User: How does this 90-residue minibinder sit on its target, the small ribosomal subunit protein bS6 from Chlamydia pneumoniae?

Target: MGKKENQLYEGAYVFSVTLSEEARRKALDKVISGITNYGGEIHKIHDQGRKKLAYTIRGAREGYYYFIYFSVSPGAITELWKEYHLNEDLLRFMTLRADSVKEVLEFASLPE

Starting design: GEVRIRFRLPDGSVQTFNMTDEGFEQLIADGAFPFVLDYMARRAAAAAKGMNGKVEAELIYDGRSLRAVADTAFEAAEKIREELPDFLRQ

Here is the predicted structure of the unmutated complex.
Amino acid sequence: MGKKENQLYEGAYVFSVTLSEEARRKALDKVISGITNYGGEIHKIHDQGRKKLAYTIRGAREGYYYFIYFSVSPGAITELWKEYHLNEDLLRFMTLRADSVKEVLEFASLPE
Amino acid sequence: GEVRIRFRLPDGSVQTFNMTDEGFEQLIADGAFPFVLDYMARRAAAAAKGMNGKVEAELIYDGRSLRAVADTAFEAAEKIREELPDFLRQ
Repeated sequence: MGKKENQLYEGAYVFSVTLSEEARRKALDKVISGITNYGGEIHKIHDQGRKKLAYTIRGAREGYYYFIYFSVSPGAITELWKEYHLNEDLLRFMTLRADSVKEVLEFASLPE
Repeated sequence: GEVRIRFRLPDGSVQTFNMTDEGFEQLIADGAFPFVLDYMARRAAAAAKGMNGKVEAELIYDGRSLRAVADTAFEAAEKIREELPDFLRQ
């Protein structure tokens, strides 16, 4: 049970490339709804598109990358992680505490 | 407490990433920290585009610091990843 004071976070979410566009949209909406269901607020969504993974994950070599700046009670983060671990559409996720919302986010290609 | 990862770029600017000790420890336990470090390196490399000089990566955890210097953010991150197991054992 967390305090009501929200903090700003940056999340990265990588979805399976086997998802149709419609299924990917629904998977993203589920992540967003999870955050808002805990009283969180979405500030910015960066759609980075289909990118190579640095490391193969369960046979996948690419994924659809989304970065989301959001605020939520710190106590909700652990509960969100539990939900993400059960989400088969989500190849990888991470959450970082952020100091500011990045309105422009650059993300380098992997070196060859 | 918090874990902080910083990339100091050749122009002196710093790309900073923060997570909780618990979040960091969970990423380590899940084997997912290399993914997160790659994300940070790709962000730092984009910010360093067109710059010449060294990049310094620093991981600060439990009051201790692990540093690596290299020609690129990717190489600096790789050094952090390689040294991290020994760092955590201390």

Reply: Its second helix lies across the target's sheet. Binder Phe35, Val36 and Tyr39 meet a largely hydrophobic patch around target Met94, while binder Arg42, Arg43 and Ala46 meet the target loop around Phe107. The binder's second strand makes a backbone hydrogen bond to target Arg97. All structures and binding effects described here come from a predictive model, not from experiments.

User: What does the mutant with N18Q and F74H do?

Reply: The pair is predicted to be neutral, so the starting design stays. Gln18 keeps the backbone bond to target Arg97 and adds another hydrogen bond to it. His74, in the third helix, rests on target Pro111 as phenylalanine does. Elsewhere, binder Arg81 gains a hydrogen bond to target Tyr55, while binder Ala46 loses some loop packing.

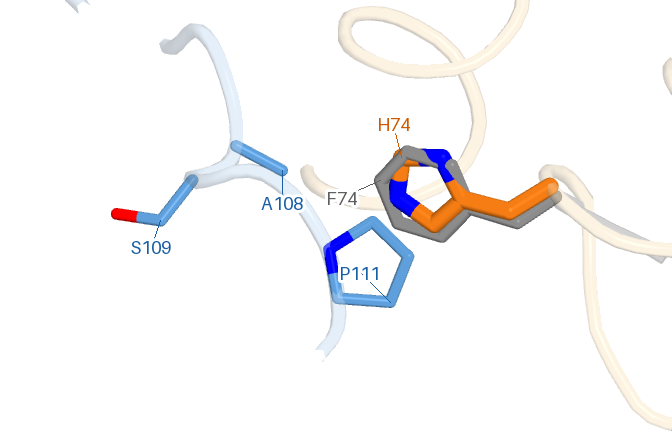
F74H near target Ala108, Ser109 and Pro111, with the old side chain gray, the new one orange and target residues blue. Here and below, any dashes link polar atoms that lie close in one sampled model; the text goes by what most predictions agree on, which may be fewer bonds.

User: What about A32Y with A46W?

Reply: Predicted binding is weaker. Tyr32 reaches target His85, Arg92 and Phe93, but Trp46 loses alanine's contact with target Phe107, and the binder's strands lose contacts with target Leu96 and Arg97, including the backbone bond. The added bulk may shift the binder, though neither swap can be blamed alone.

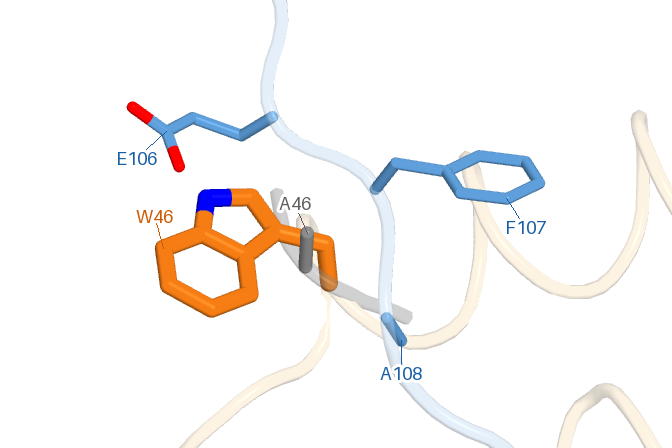
A46W beside target Glu106, Phe107 and Ala108.

User: And D30N?

Reply: It comes out level in the prediction. Asp30, in the first helix, hydrogen-bonds to target His85, whereas the uncharged asparagine only grazes it. That bond seems to contribute little.

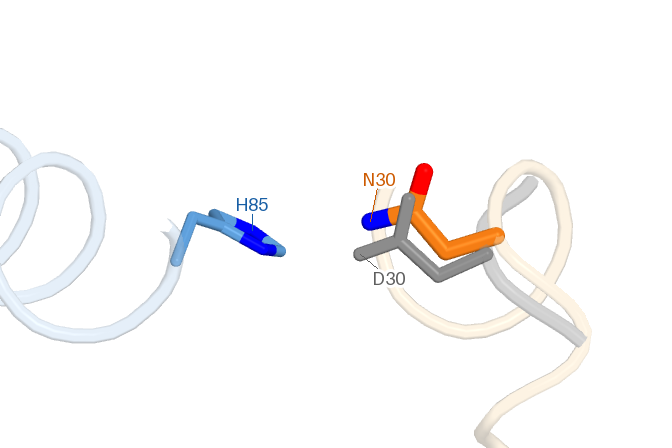
D30N beside target His85.

User: How do R42N, R43K and A46R fare together?

Reply: They are strongly disfavored by the calculation. In the starting design, Arg42 hydrogen-bonds to the backbone of target Lys52 and Ala108, Arg43 forms a salt bridge with target Glu10, and Ala46 lies against the loop. The mutant cannot be placed reliably, so its contacts are unknown. Losing the arginines' reach is one plausible cause, and crowding at position 46 is another.

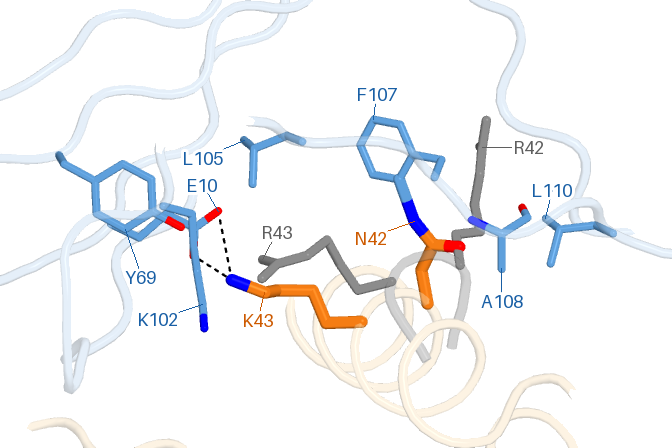
R42N and R43K with target residues including Glu10, Phe107 and Ala108.

User: What happens with Y39R and A46H?

Reply: Predicted binding is much weaker, with no dependable arrangement of the complex. Tyr39 normally hydrogen-bonds to target Glu10 and nestles among target Ala12, Phe67, Met94, Leu96 and Phe107. A charge may suit those nonpolar surroundings poorly, or histidine may crowd the loop.

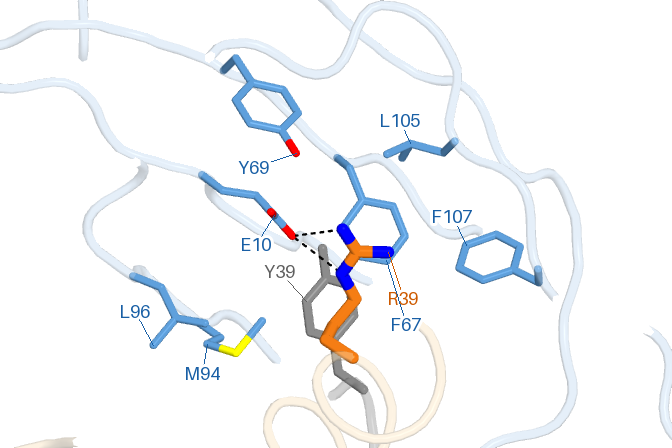
Y39R among target residues including Glu10, Phe67, Met94 and Phe107.

User: What does F74A do?

Reply: It comes out slightly behind in the prediction. Alanine has no lasting contact with the target, which suggests that the ring's packing against target Pro111 is worth a little.

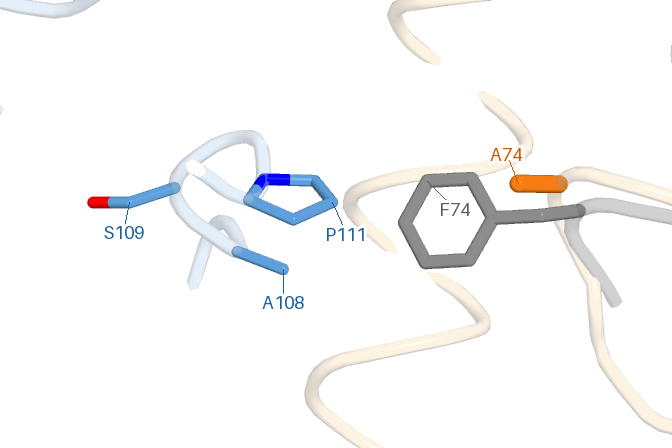
F74A near target Ala108, Ser109 and Pro111.

User: And R81W?

Reply: The swap is predicted to be harmless but brings no gain. Arg81, in the third helix, only brushes target Tyr55, and tryptophan finds no stable partner. Other binder contacts with target Tyr55, His85 and Arg97 drop away at no evident cost.

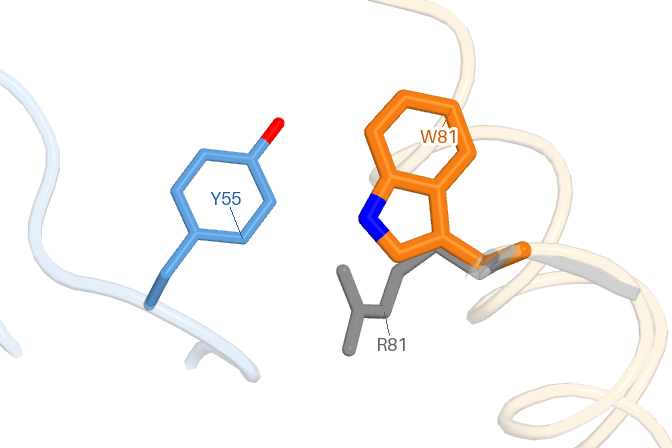
R81W near target Tyr55.

User: What about P34W with R42Y?

Reply: This mutant is predicted to be highly deleterious, and its position on the target is uncertain. Pro34 ordinarily rests against target Tyr55, while Arg42 bridges the backbone of target Lys52 and Ala108. Tyrosine probably cannot reproduce that bridge, but the bulky tryptophan could also be responsible.

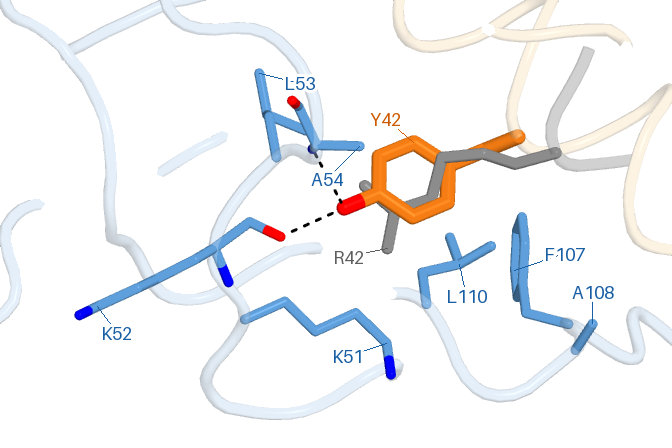
R42Y with target residues including Lys52, Phe107 and Ala108.

User: How does Y39H do?

Reply: Predicted binding is about the same. Histidine retains the hydrogen bond to target Glu10 and the packing on target Phe67, Met94 and Phe107. The smaller ring gives up target Ala12 and Leu96, apparently without penalty.

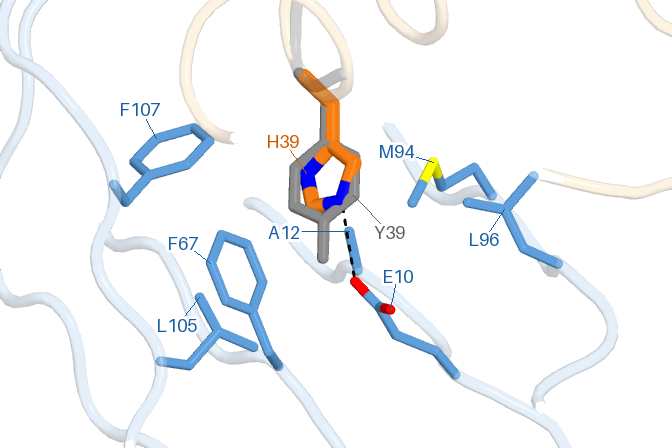
Y39H among target residues including Glu10, Phe67 and Met94.

User: And F74K?

Reply: It is predicted to be harmful. Lysine only skims target Leu110 and Pro111, and the binder loses packing elsewhere on target Tyr55, Arg97 and Phe107. Since histidine is neutral in the prediction and alanine slightly behind, this spot seems to prefer a ring and to tolerate a flexible charge least.

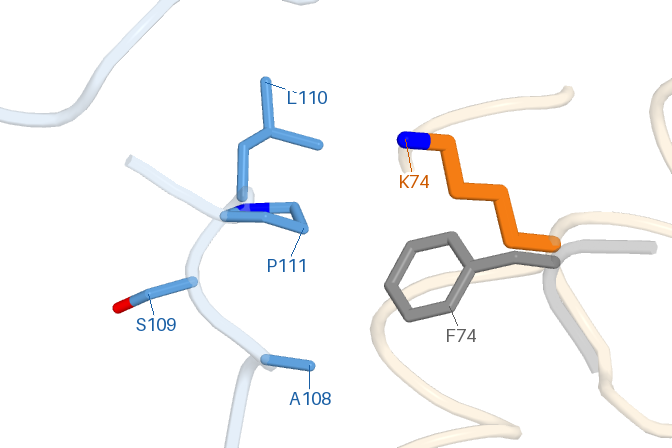
F74K near target Ala108, Ser109, Leu110 and Pro111.

User: What does Y39Q do?

Reply: The calculation shows no preference, so the starting design remains the best design so far. Glutamine lies against target Tyr65 and Phe107, giving up the bond to target Glu10 and most of tyrosine's packing. Binder Arg81 gains a hydrogen bond to target Tyr55, but the contacts do not clearly explain this tolerance.

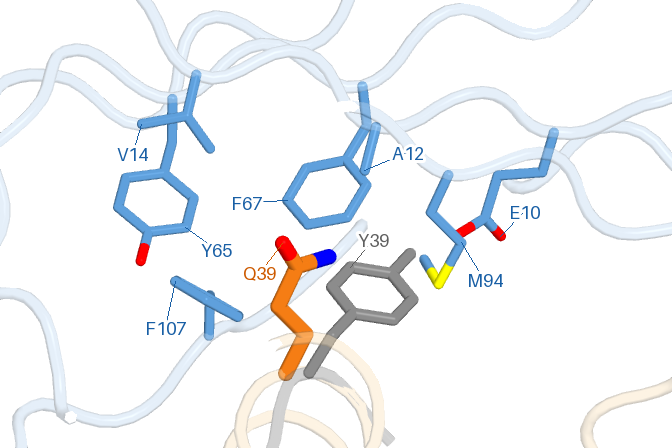
Y39Q among target residues including Glu10, Tyr65 and Phe107.

User: What about N18R with Q26N?

Reply: Predicted binding is stronger, and both swaps are carried forward. Arg18 keeps the strand's backbone bond to target Arg97, packs against it and forms a salt bridge with target Asp99. Asn26, in the first helix, loses glutamine's contact with target Trp81. The salt bridge may outweigh the repulsion between the neighboring arginines, although neither swap is tested alone.

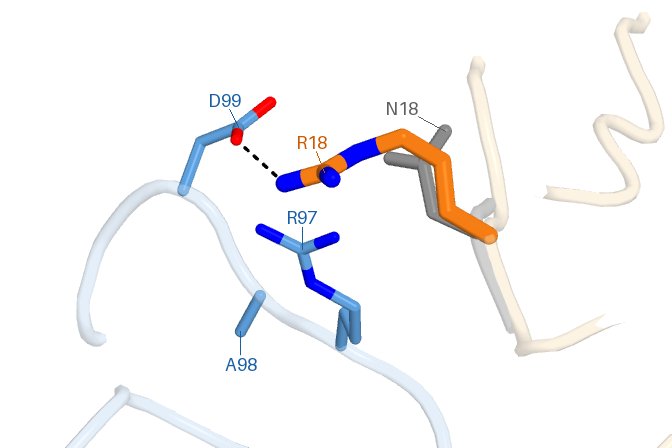
N18R beside target Arg97, Ala98 and Asp99.

User: What does V36A do on that background?

Reply: It comes out far ahead in the prediction and becomes the best design so far. Val36 presses on target Met94, whereas alanine makes only light contact. Binder Leu27 now reaches that methionine and binder Glu22 hydrogen-bonds to target Thr78, though binder Met40 leaves target Leu96. Trimming a branched side chain may let the neighboring parts of the binder settle closer.

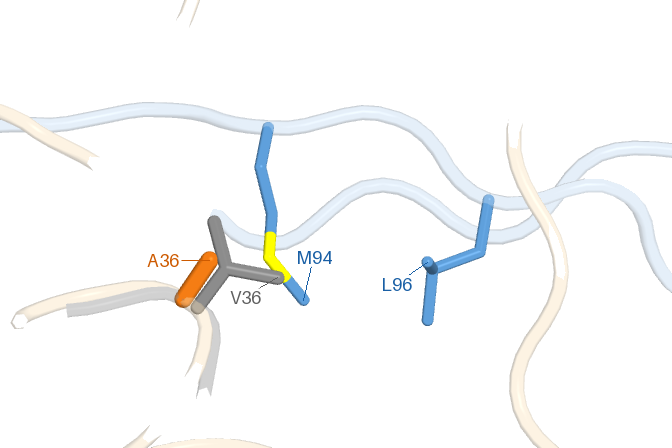
V36A beside target Met94 and Leu96.

User: How about adding T20A, G31D and D62R?

Reply: The trio is slightly favored by the calculation and is kept. Gly31, in a loop, only grazes target Tyr55 and Arg92, while Asp31 hydrogen-bonds to that arginine through its backbone. Binder Ala46 also gains packing on target Ala108. Positions 20 and 62 have no lasting target contact before or after, so Asp31 is a plausible but unproven source of the gain.

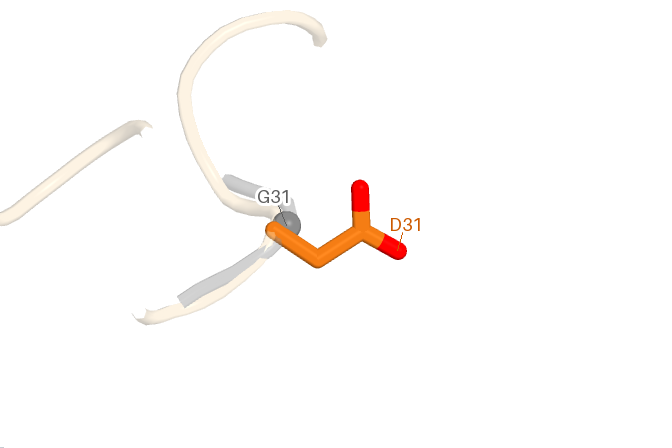
G31D in the binder, with no target residue close enough to be drawn.

User: And P10A, P34N and F35Y together?

Reply: Predicted binding is far weaker than for the best design so far, so these swaps are dropped. Position 10 has no stable target contact either way, and Asn34 still touches target Tyr55. Tyr35 keeps target Val14, Tyr65 and Arg92 but loses target Phe93, Met94 and the backbone bond to Tyr55. Contacts along the binder's second strand also shift, with Ala20 bonding to the backbone of target Thr95. The added hydroxyl may fit poorly in phenylalanine's pocket, though losing either proline could matter too.

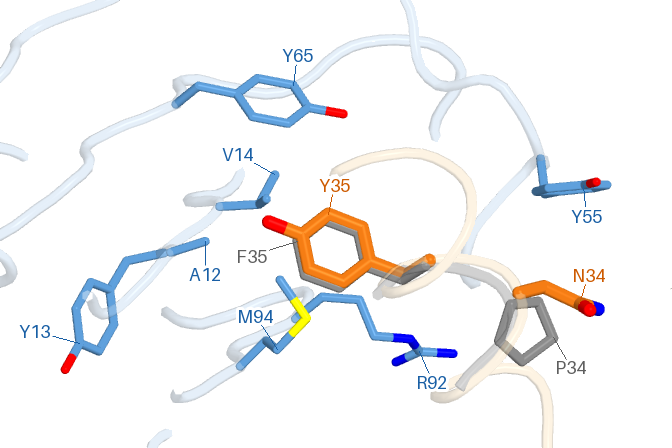
F35Y and P34N with target residues including Val14, Tyr55, Tyr65 and Met94.

User: Which design is best overall?

Reply: The one carrying N18R, T20A, Q26N, G31D, V36A and D62R. Its predicted binding is far stronger than the starting design's, and its interface is modelled with confidence.

Final design: GEVRIRFRLPDGSVQTFRMADEGFENLIADDAFPFALDYMARRAAAAAKGMNGKVEAELIYRGRSLRAVADTAFEAAEKIREELPDFLRQ

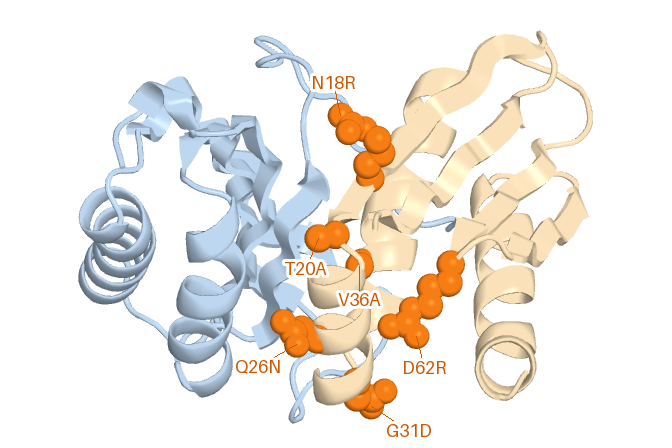
The final complex, with the target pale blue, the binder pale orange and side chains that differ from the start as orange spheres.

User: What does this target want from a binder?

Reply: The predictions favor a helix fitted closely to the patch around target Met94, with phenylalanine at binder position 35 and a small residue at 36, where alanine gives the clearest single gain. Binder position 39 accepts tyrosine, histidine or glutamine. The favored design keeps Pro34 against target Tyr55, Arg42 bonded to the target backbone, Arg43 paired with target Glu10 and a small Ala46 against the loop, although these positions, like 35, are changed only in combinations.

At the edges, the predictions favor a ring at binder position 74 against target Pro111 and a strand bonded to the backbone of target Arg97, possibly helped by binder Arg18 reaching target Asp99. They argue against lysine at 74, and against combinations that replace Arg42, enlarge Ala46, or change Pro34 and Phe35 together.